# Designing an antibody Fv against a ribosome-associated heat shock protein

The target is a Synergistales ribosome-associated heat shock protein implicated in recycling of the 50S subunit.

Target sequence: MRLDKYLKLSCLVKRRSVAAEMIDAGAVRLNGRPVKPASDVSDGDIVSVAFPFRLVEARVISSDERALRRGEPAAEIVAERRLDPEKNPWDDQAESLQGGHK

Starting Fv, numbered sequentially along each chain: VH: QVQLVESGGGVVRPGRSLRLSCAASGFTFSSYGLNWVRQAPGKGLEWVAYILYNGKYQYYRDSVKGRFTISRDDSKNTLYLQMNSLRTEDTAVYYCARRIATTTYVTGTWKYGMVWGLGTTVTVSS VL: DIVMTQSPLSLSVTPGEPASISCRSSQSDDDLGGDSPLDWYLQKPGHSPQLLIYLASDRASGVPDRFSGSGSGTEYTLKISRVEAEDVGVYYCMQLQLFTRTFGQGTKLEIK

A model of the two together, with the target as the first chain:
Amino acid sequence: MRLDKYLKLSCLVKRRSVAAEMIDAGAVRLNGRPVKPASDVSDGDIVSVAFPFRLVEARVISSDERALRRGEPAAEIVAERRLDPEKNPWDDQAESLQGGHK
Amino acid sequence: QVQLVESGGGVVRPGRSLRLSCAASGFTFSSYGLNWVRQAPGKGLEWVAYILYNGKYQYYRDSVKGRFTISRDDSKNTLYLQMNSLRTEDTAVYYCARRIATTTYVTGTWKYGMVWGLGTTVTVSS
Amino acid sequence: DIVMTQSPLSLSVTPGEPASISCRSSQSDDDLGGDSPLDWYLQKPGHSPQLLIYLASDRASGVPDRFSGSGSGTEYTLKISRVEAEDVGVYYCMQLQLFTRTFGQGTKLEIK
């Protein structure tokens, strides 16, 4: 299934056009790698979505369109973390003005 | 620590161009997106433009699209705003700005703040 | 462009009394991953704006707890439980969307 369609059908992103825009802006990764809207999604893949304040990571349960339209589970959320909306979401080295980290 | 210093403002006639600069220090410039915000005399704040951390995507308010260009030079830690075809309604103080995020050892949670420059004044008058 | 509408545009308050400012967006927060990225700023006379509230309800560093924010979707509120003299200035809401930002017109707060 196309990644942009999967994001919409799984409800990870509400609108398919927004999913495509986020993928184009580099806000989405598949198995840790950069992707295109037409990238194929398979069961067991990890999809990472960077919203302004939140990174969501989900395991693909089903990428079968008929199953998803019947209401079968699409994704399992496996991680969420807070983001700085203006920072590179994939940068593992956090800057801190005080002596903390995540 | 984090500092943003704007420059390049001036007085110009309508239809002319100016280029604003924002010199940044105290953070890893290439890791952050940056904004231009303006405030006309006696008026409210107005977002103008945003450039993504990688410099590949730029976003503008509708009233400046096609006239203004936001850009960045990561080798100089500098943000730019090229303003063409200036109009009297572009008269404002222009700020560059970014969000700051910090965590504390005690809580381990994020707290957010903002850094603004002092601004640079653009006056467009005939 | 998104439109952010503040109400009231001007507010005159007796010290020690509460104040409330509302903000309405023409675009909901539906596309933002379950968060409501709505900021409140205070611009004191002669100063740059300072962030008071982010994510609709979270206080920025150093902001007193008499400031509180609430709301989601298209409607948001800033409350000051007891106004003090240093609270004078212009309050702005700002909605952060995926790639754009939009300020409200501002609300001028004055002391009676």

All structures and outcomes here are computed predictions, and none has been tested by experiment.

Design 1. The swap VH Y32->Q, in CDR-H1, is predicted to be deleterious relative to the starting Fv, which is the template until a design improves on it. Tyrosine lies against target K87 and E95 and hydrogen bonds to the latter, whereas glutamine reaches only K87. Hydrogen bonds from VH T28 and S31 to target E95 and D91 also disappear, suggesting that the ring helps seat the loop.

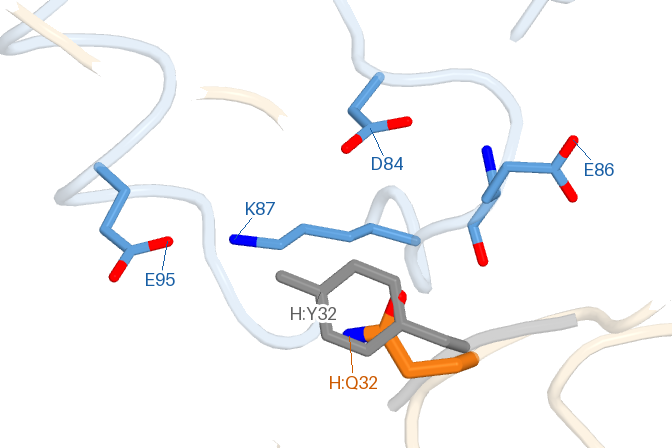
VH Y32->Q near target K87 and E95, with the old side chain gray, the new one orange and target residues blue. Here and below, any dashes link polar atoms that lie close in one sampled model; the discussion ignores those that don't recur across predictions.

Design 2. In CDR-H2, VH Y53->W is predicted to be neutral, so the template stands. Either ring rests against target N88 and P89. VH T28 and Y32 lose their hydrogen bonds to target E95 at no evident cost, so those bonds seem dispensable.

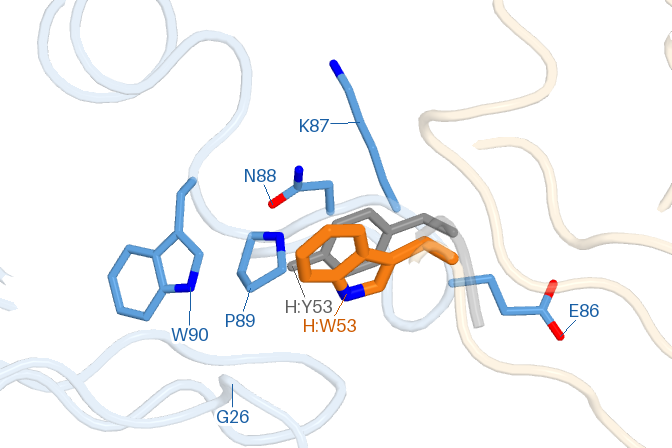
VH Y53->W beside target N88, P89 and W90.

Design 3. The calculation disfavors VH R98->L, in CDR-H3. Arginine only grazes target D84 and E86, and leucine only E86. Such slight contacts explain little, although a positive charge may suit these acidic surroundings even without a salt bridge.

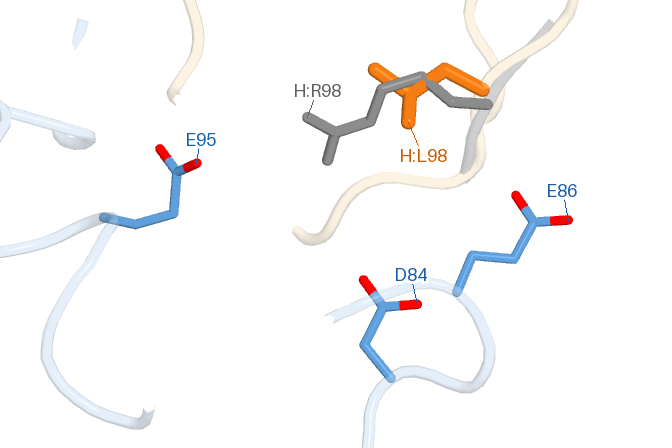
VH R98->L with target D84, E86 and E95.

Design 4. VH Y53->K is predicted to be strongly deleterious. The model finds no reliable placement for the complex, so the new contacts are unknown. A flexible, charged lysine is probably a poor substitute for a flat ring against target N88 and P89.

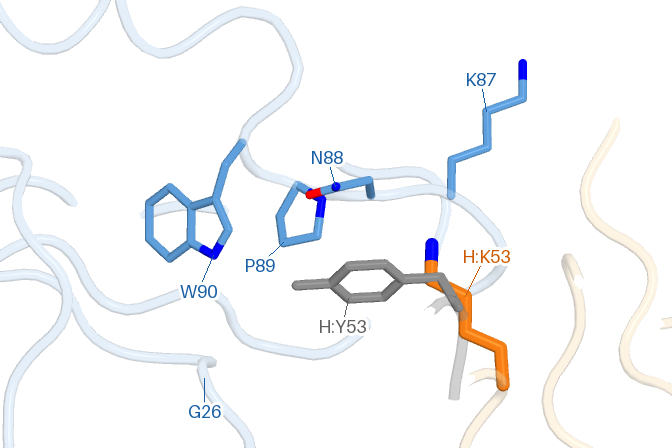
VH Y53->K with target N88, P89 and W90.

Design 5. The CDR-H3 swap VH W110->Y is neither favored nor disfavored by the calculation, and the template is unchanged. Tyrosine leans on target R82 as tryptophan does, so the smaller ring appears sufficient here.

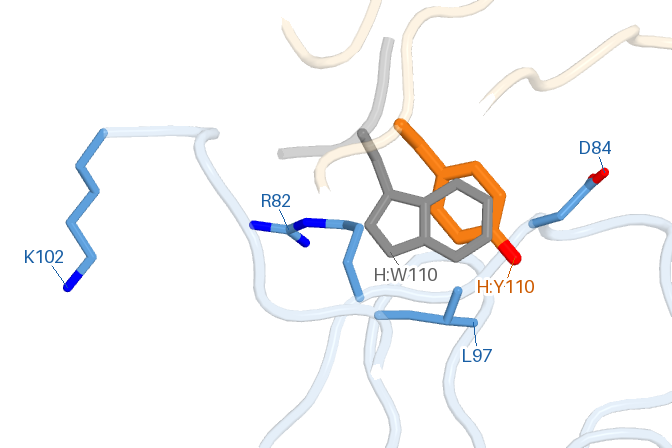
VH W110->Y near target R82, D84 and L97.

Design 6. VH F27->R, in CDR-H1, is strongly disfavored by the calculation. Phenylalanine hardly reaches target E95, and the variant yields no dependable model of the complex, so contacts offer no explanation. This phenylalanine usually tucks into an antibody's own core, where a charge could distort the loop.

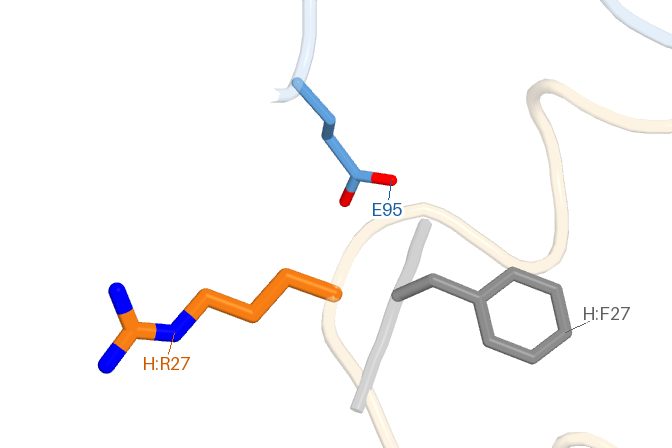
VH F27->R, overlaid on the template's pose, with target E95.

Design 7. VH Y57->K, in CDR-H2, is predicted to be beneficial. Both side chains lie against target D24 and A25, but lysine exchanges tyrosine's hydrogen bond to the D24 backbone for a salt bridge to its side chain. Charge pairing plausibly accounts for the gain, and this design becomes the template.

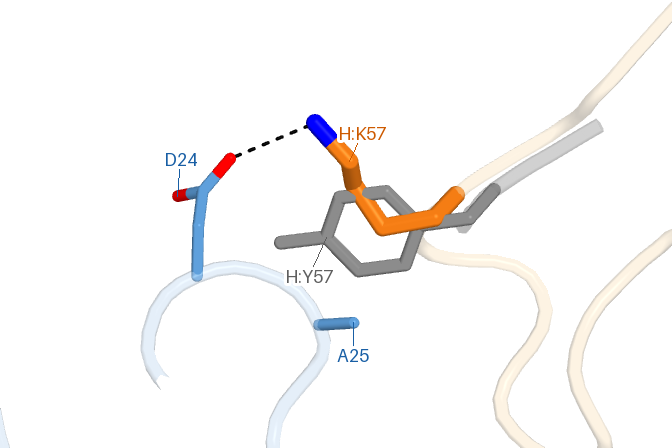
VH Y57->K beside target D24 and A25.

Design 8. Made alongside VH K57, the swap VH W110->Y is favored by the calculation and joins the template. Tryptophan touches target R82, while tyrosine here has no stable target contact. Elsewhere, VL L55 picks up target R82, VH R99 settles against target E86, and VH A101 leaves target D84. The benefit may therefore be indirect. Comparison with design 5 shows that a swap's predicted effect can depend on its background.

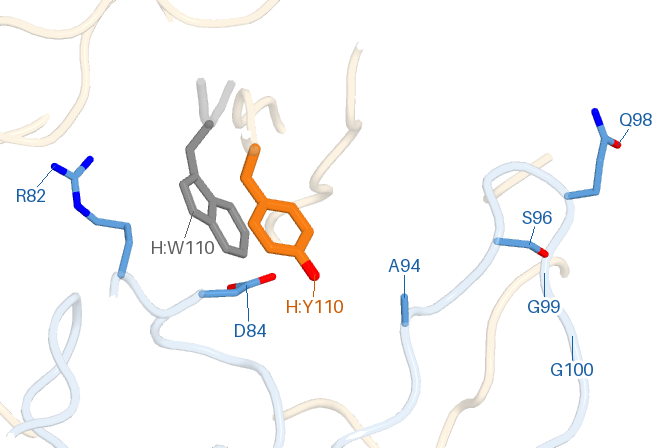
VH W110->Y with target R82, D84 and Q98.

Design 9. The prediction for VH Y53->E is deleterious. Glutamate keeps the contact with target N88 but gives up P89. Aromatic rings commonly nestle against proline, which may be why tryptophan is tolerated here while residues of either charge are not.

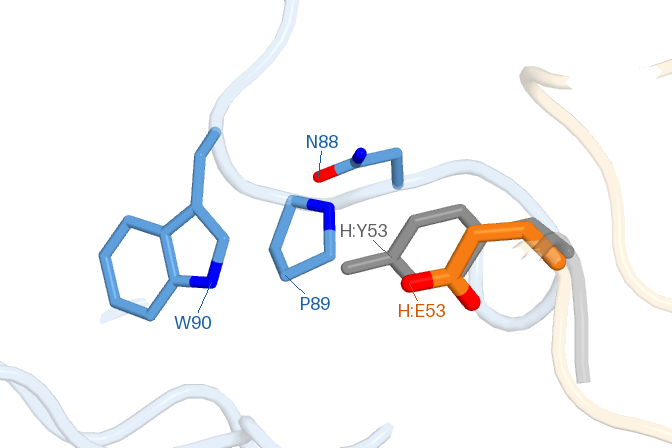
VH Y53->E near target N88, P89 and W90.

Design 10. The calculation strongly disfavors VL G33->Q, in CDR-L1. Glycine's backbone hydrogen bonds to target R54. Glutamine loses that bond while touching target F51, R54 and V56, and VL L55 parts from target R82. The added side chain may disturb the seating of the light chain more than its new contacts can repay.

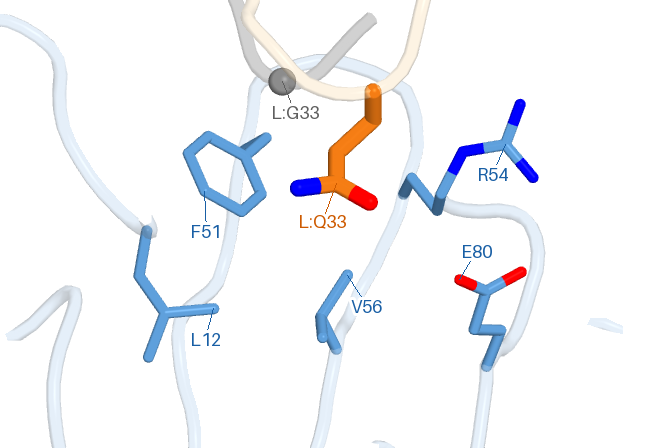
VL G33->Q among target F51, R54 and V56.

Design 11. VH R99->K, in CDR-H3, is predicted to be highly deleterious. Lysine preserves the contact with target P85 and the backbone hydrogen bond to target E86, but no longer lies against E86. VL L55 also loses target R82. Since the charge is unchanged, arginine's reach and flat guanidinium group are probably what matter.

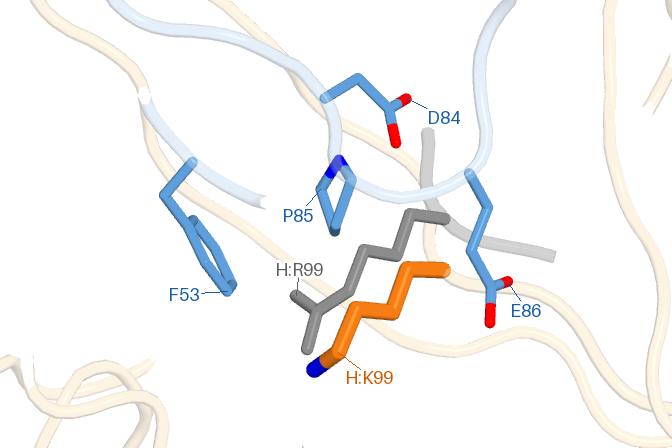
VH R99->K beside target D84, P85 and E86.

Design 12. The swap VL G33->D is heavily disfavored by the calculation. Aspartate retains the backbone hydrogen bond to target R54, adds a salt bridge to it and touches target F51. However, it approaches the like charge of target E80, and VL L55 again loses target R82. Because uncharged glutamine also fares badly, repulsion is unlikely to be the whole cause. The loop may need glycine's small size or backbone freedom.

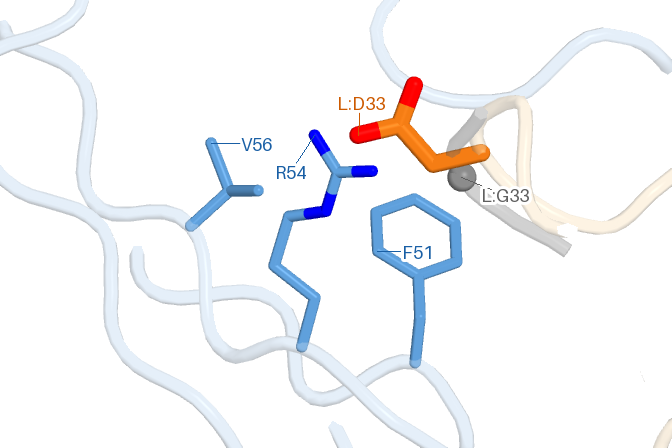
VL G33->D with target F51, R54 and V56.

Design 13. In CDR-L2, VL L55->N is predicted to be strongly deleterious. Leucine spans target F53 and R82, whereas polar asparagine keeps only F53. A nonpolar side chain likely suits the phenyl ring and arginine's hydrocarbon stem. The same R82 contact vanishes in designs 10 to 12, which suggests, without proving, a shared cause.

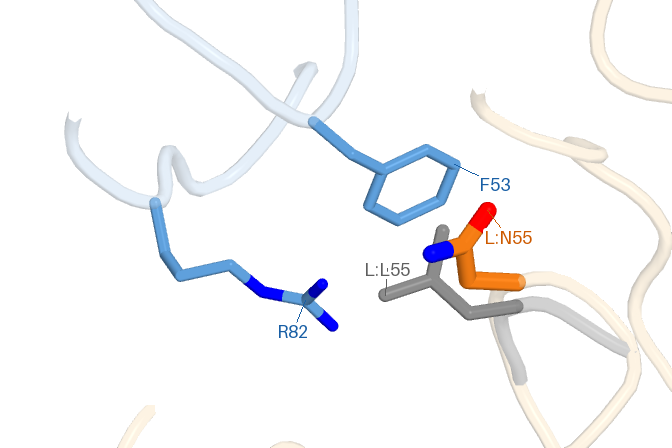
VL L55->N beside target F53 and R82.

Design 14. The calculation favors VL F99->Y, in CDR-L3, and the swap enters the template. Both rings rest on target E21 and A25, so the contacts do not explain the gain. The hydroxyl may suit this partly polar helix face, though no new hydrogen bond appears.

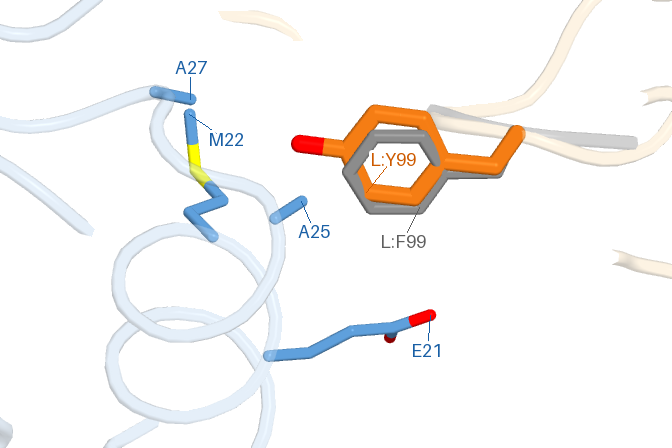
VL F99->Y near target E21, M22 and A25.

Design 15. VL D30->P, in CDR-L1, is predicted to be neutral and is not kept. Aspartate forms a salt bridge with target K14, while proline makes no lasting contact. VL D31 shifts from target R15 and V18 to K14, VL L96 loses target P85, and VL L98 gains target E21. The salt bridges at this edge thus seem replaceable.

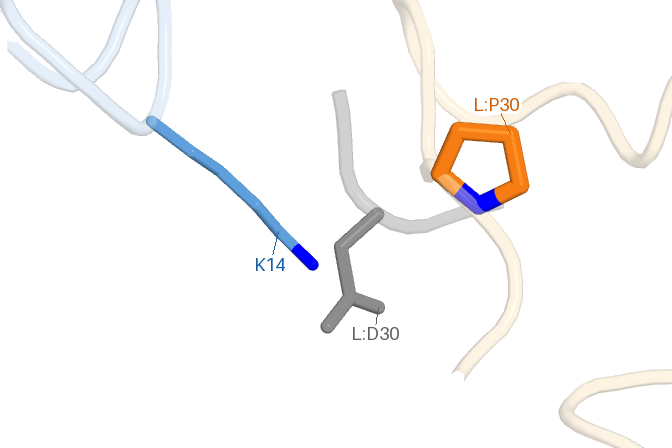
VL D30->P with target K14.

The best design overall is design 14, which carries VH Y57->K, VH W110->Y and VL F99->Y. The calculation strongly favors it over the starting Fv and models its interface with confidence.

Final sequence: VH: QVQLVESGGGVVRPGRSLRLSCAASGFTFSSYGLNWVRQAPGKGLEWVAYILYNGKKQYYRDSVKGRFTISRDDSKNTLYLQMNSLRTEDTAVYYCARRIATTTYVTGTYKYGMVWGLGTTVTVSS VL: DIVMTQSPLSLSVTPGEPASISCRSSQSDDDLGGDSPLDWYLQKPGHSPQLLIYLASDRASGVPDRFSGSGSGTEYTLKISRVEAEDVGVYYCMQLQLYTRTFGQGTKLEIK

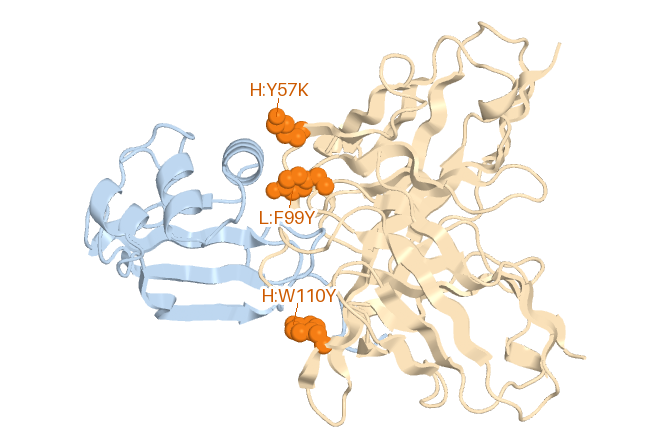
The final complex, with the target pale blue, the binder pale orange and side chains that differ from the start as orange spheres.

The predictions favor a binder that grips the target stretch from R82 to P89 together with target P52, F53 and R54. Target E86 is a hub, held by VH G33, N35, Y50 and R99 and by a salt bridge from VL R101. VH Y112 and the nonpolar VL L32, P37, L55, L96 and L98 cover target P52 and F53, while VL D35 pairs with target R54 and R82.

Among the positions tested, the calculation prefers an aromatic ring at VH 53, tyrosine at VH 32, arginine at VH 98 and 99, and leucine at VL 55. Along the target helix bearing E21, D24 and A25, it prefers tyrosine at VL 99 and lysine at VH 57, although that lysine's salt bridge is absent from the final model. With the lysine present, tyrosine is also favored at VH 110. The predictions argue against charge at VH 27 or 53, an added side chain at VL 33, a small polar residue at VL 55, and even the conservative lysine at VH 99.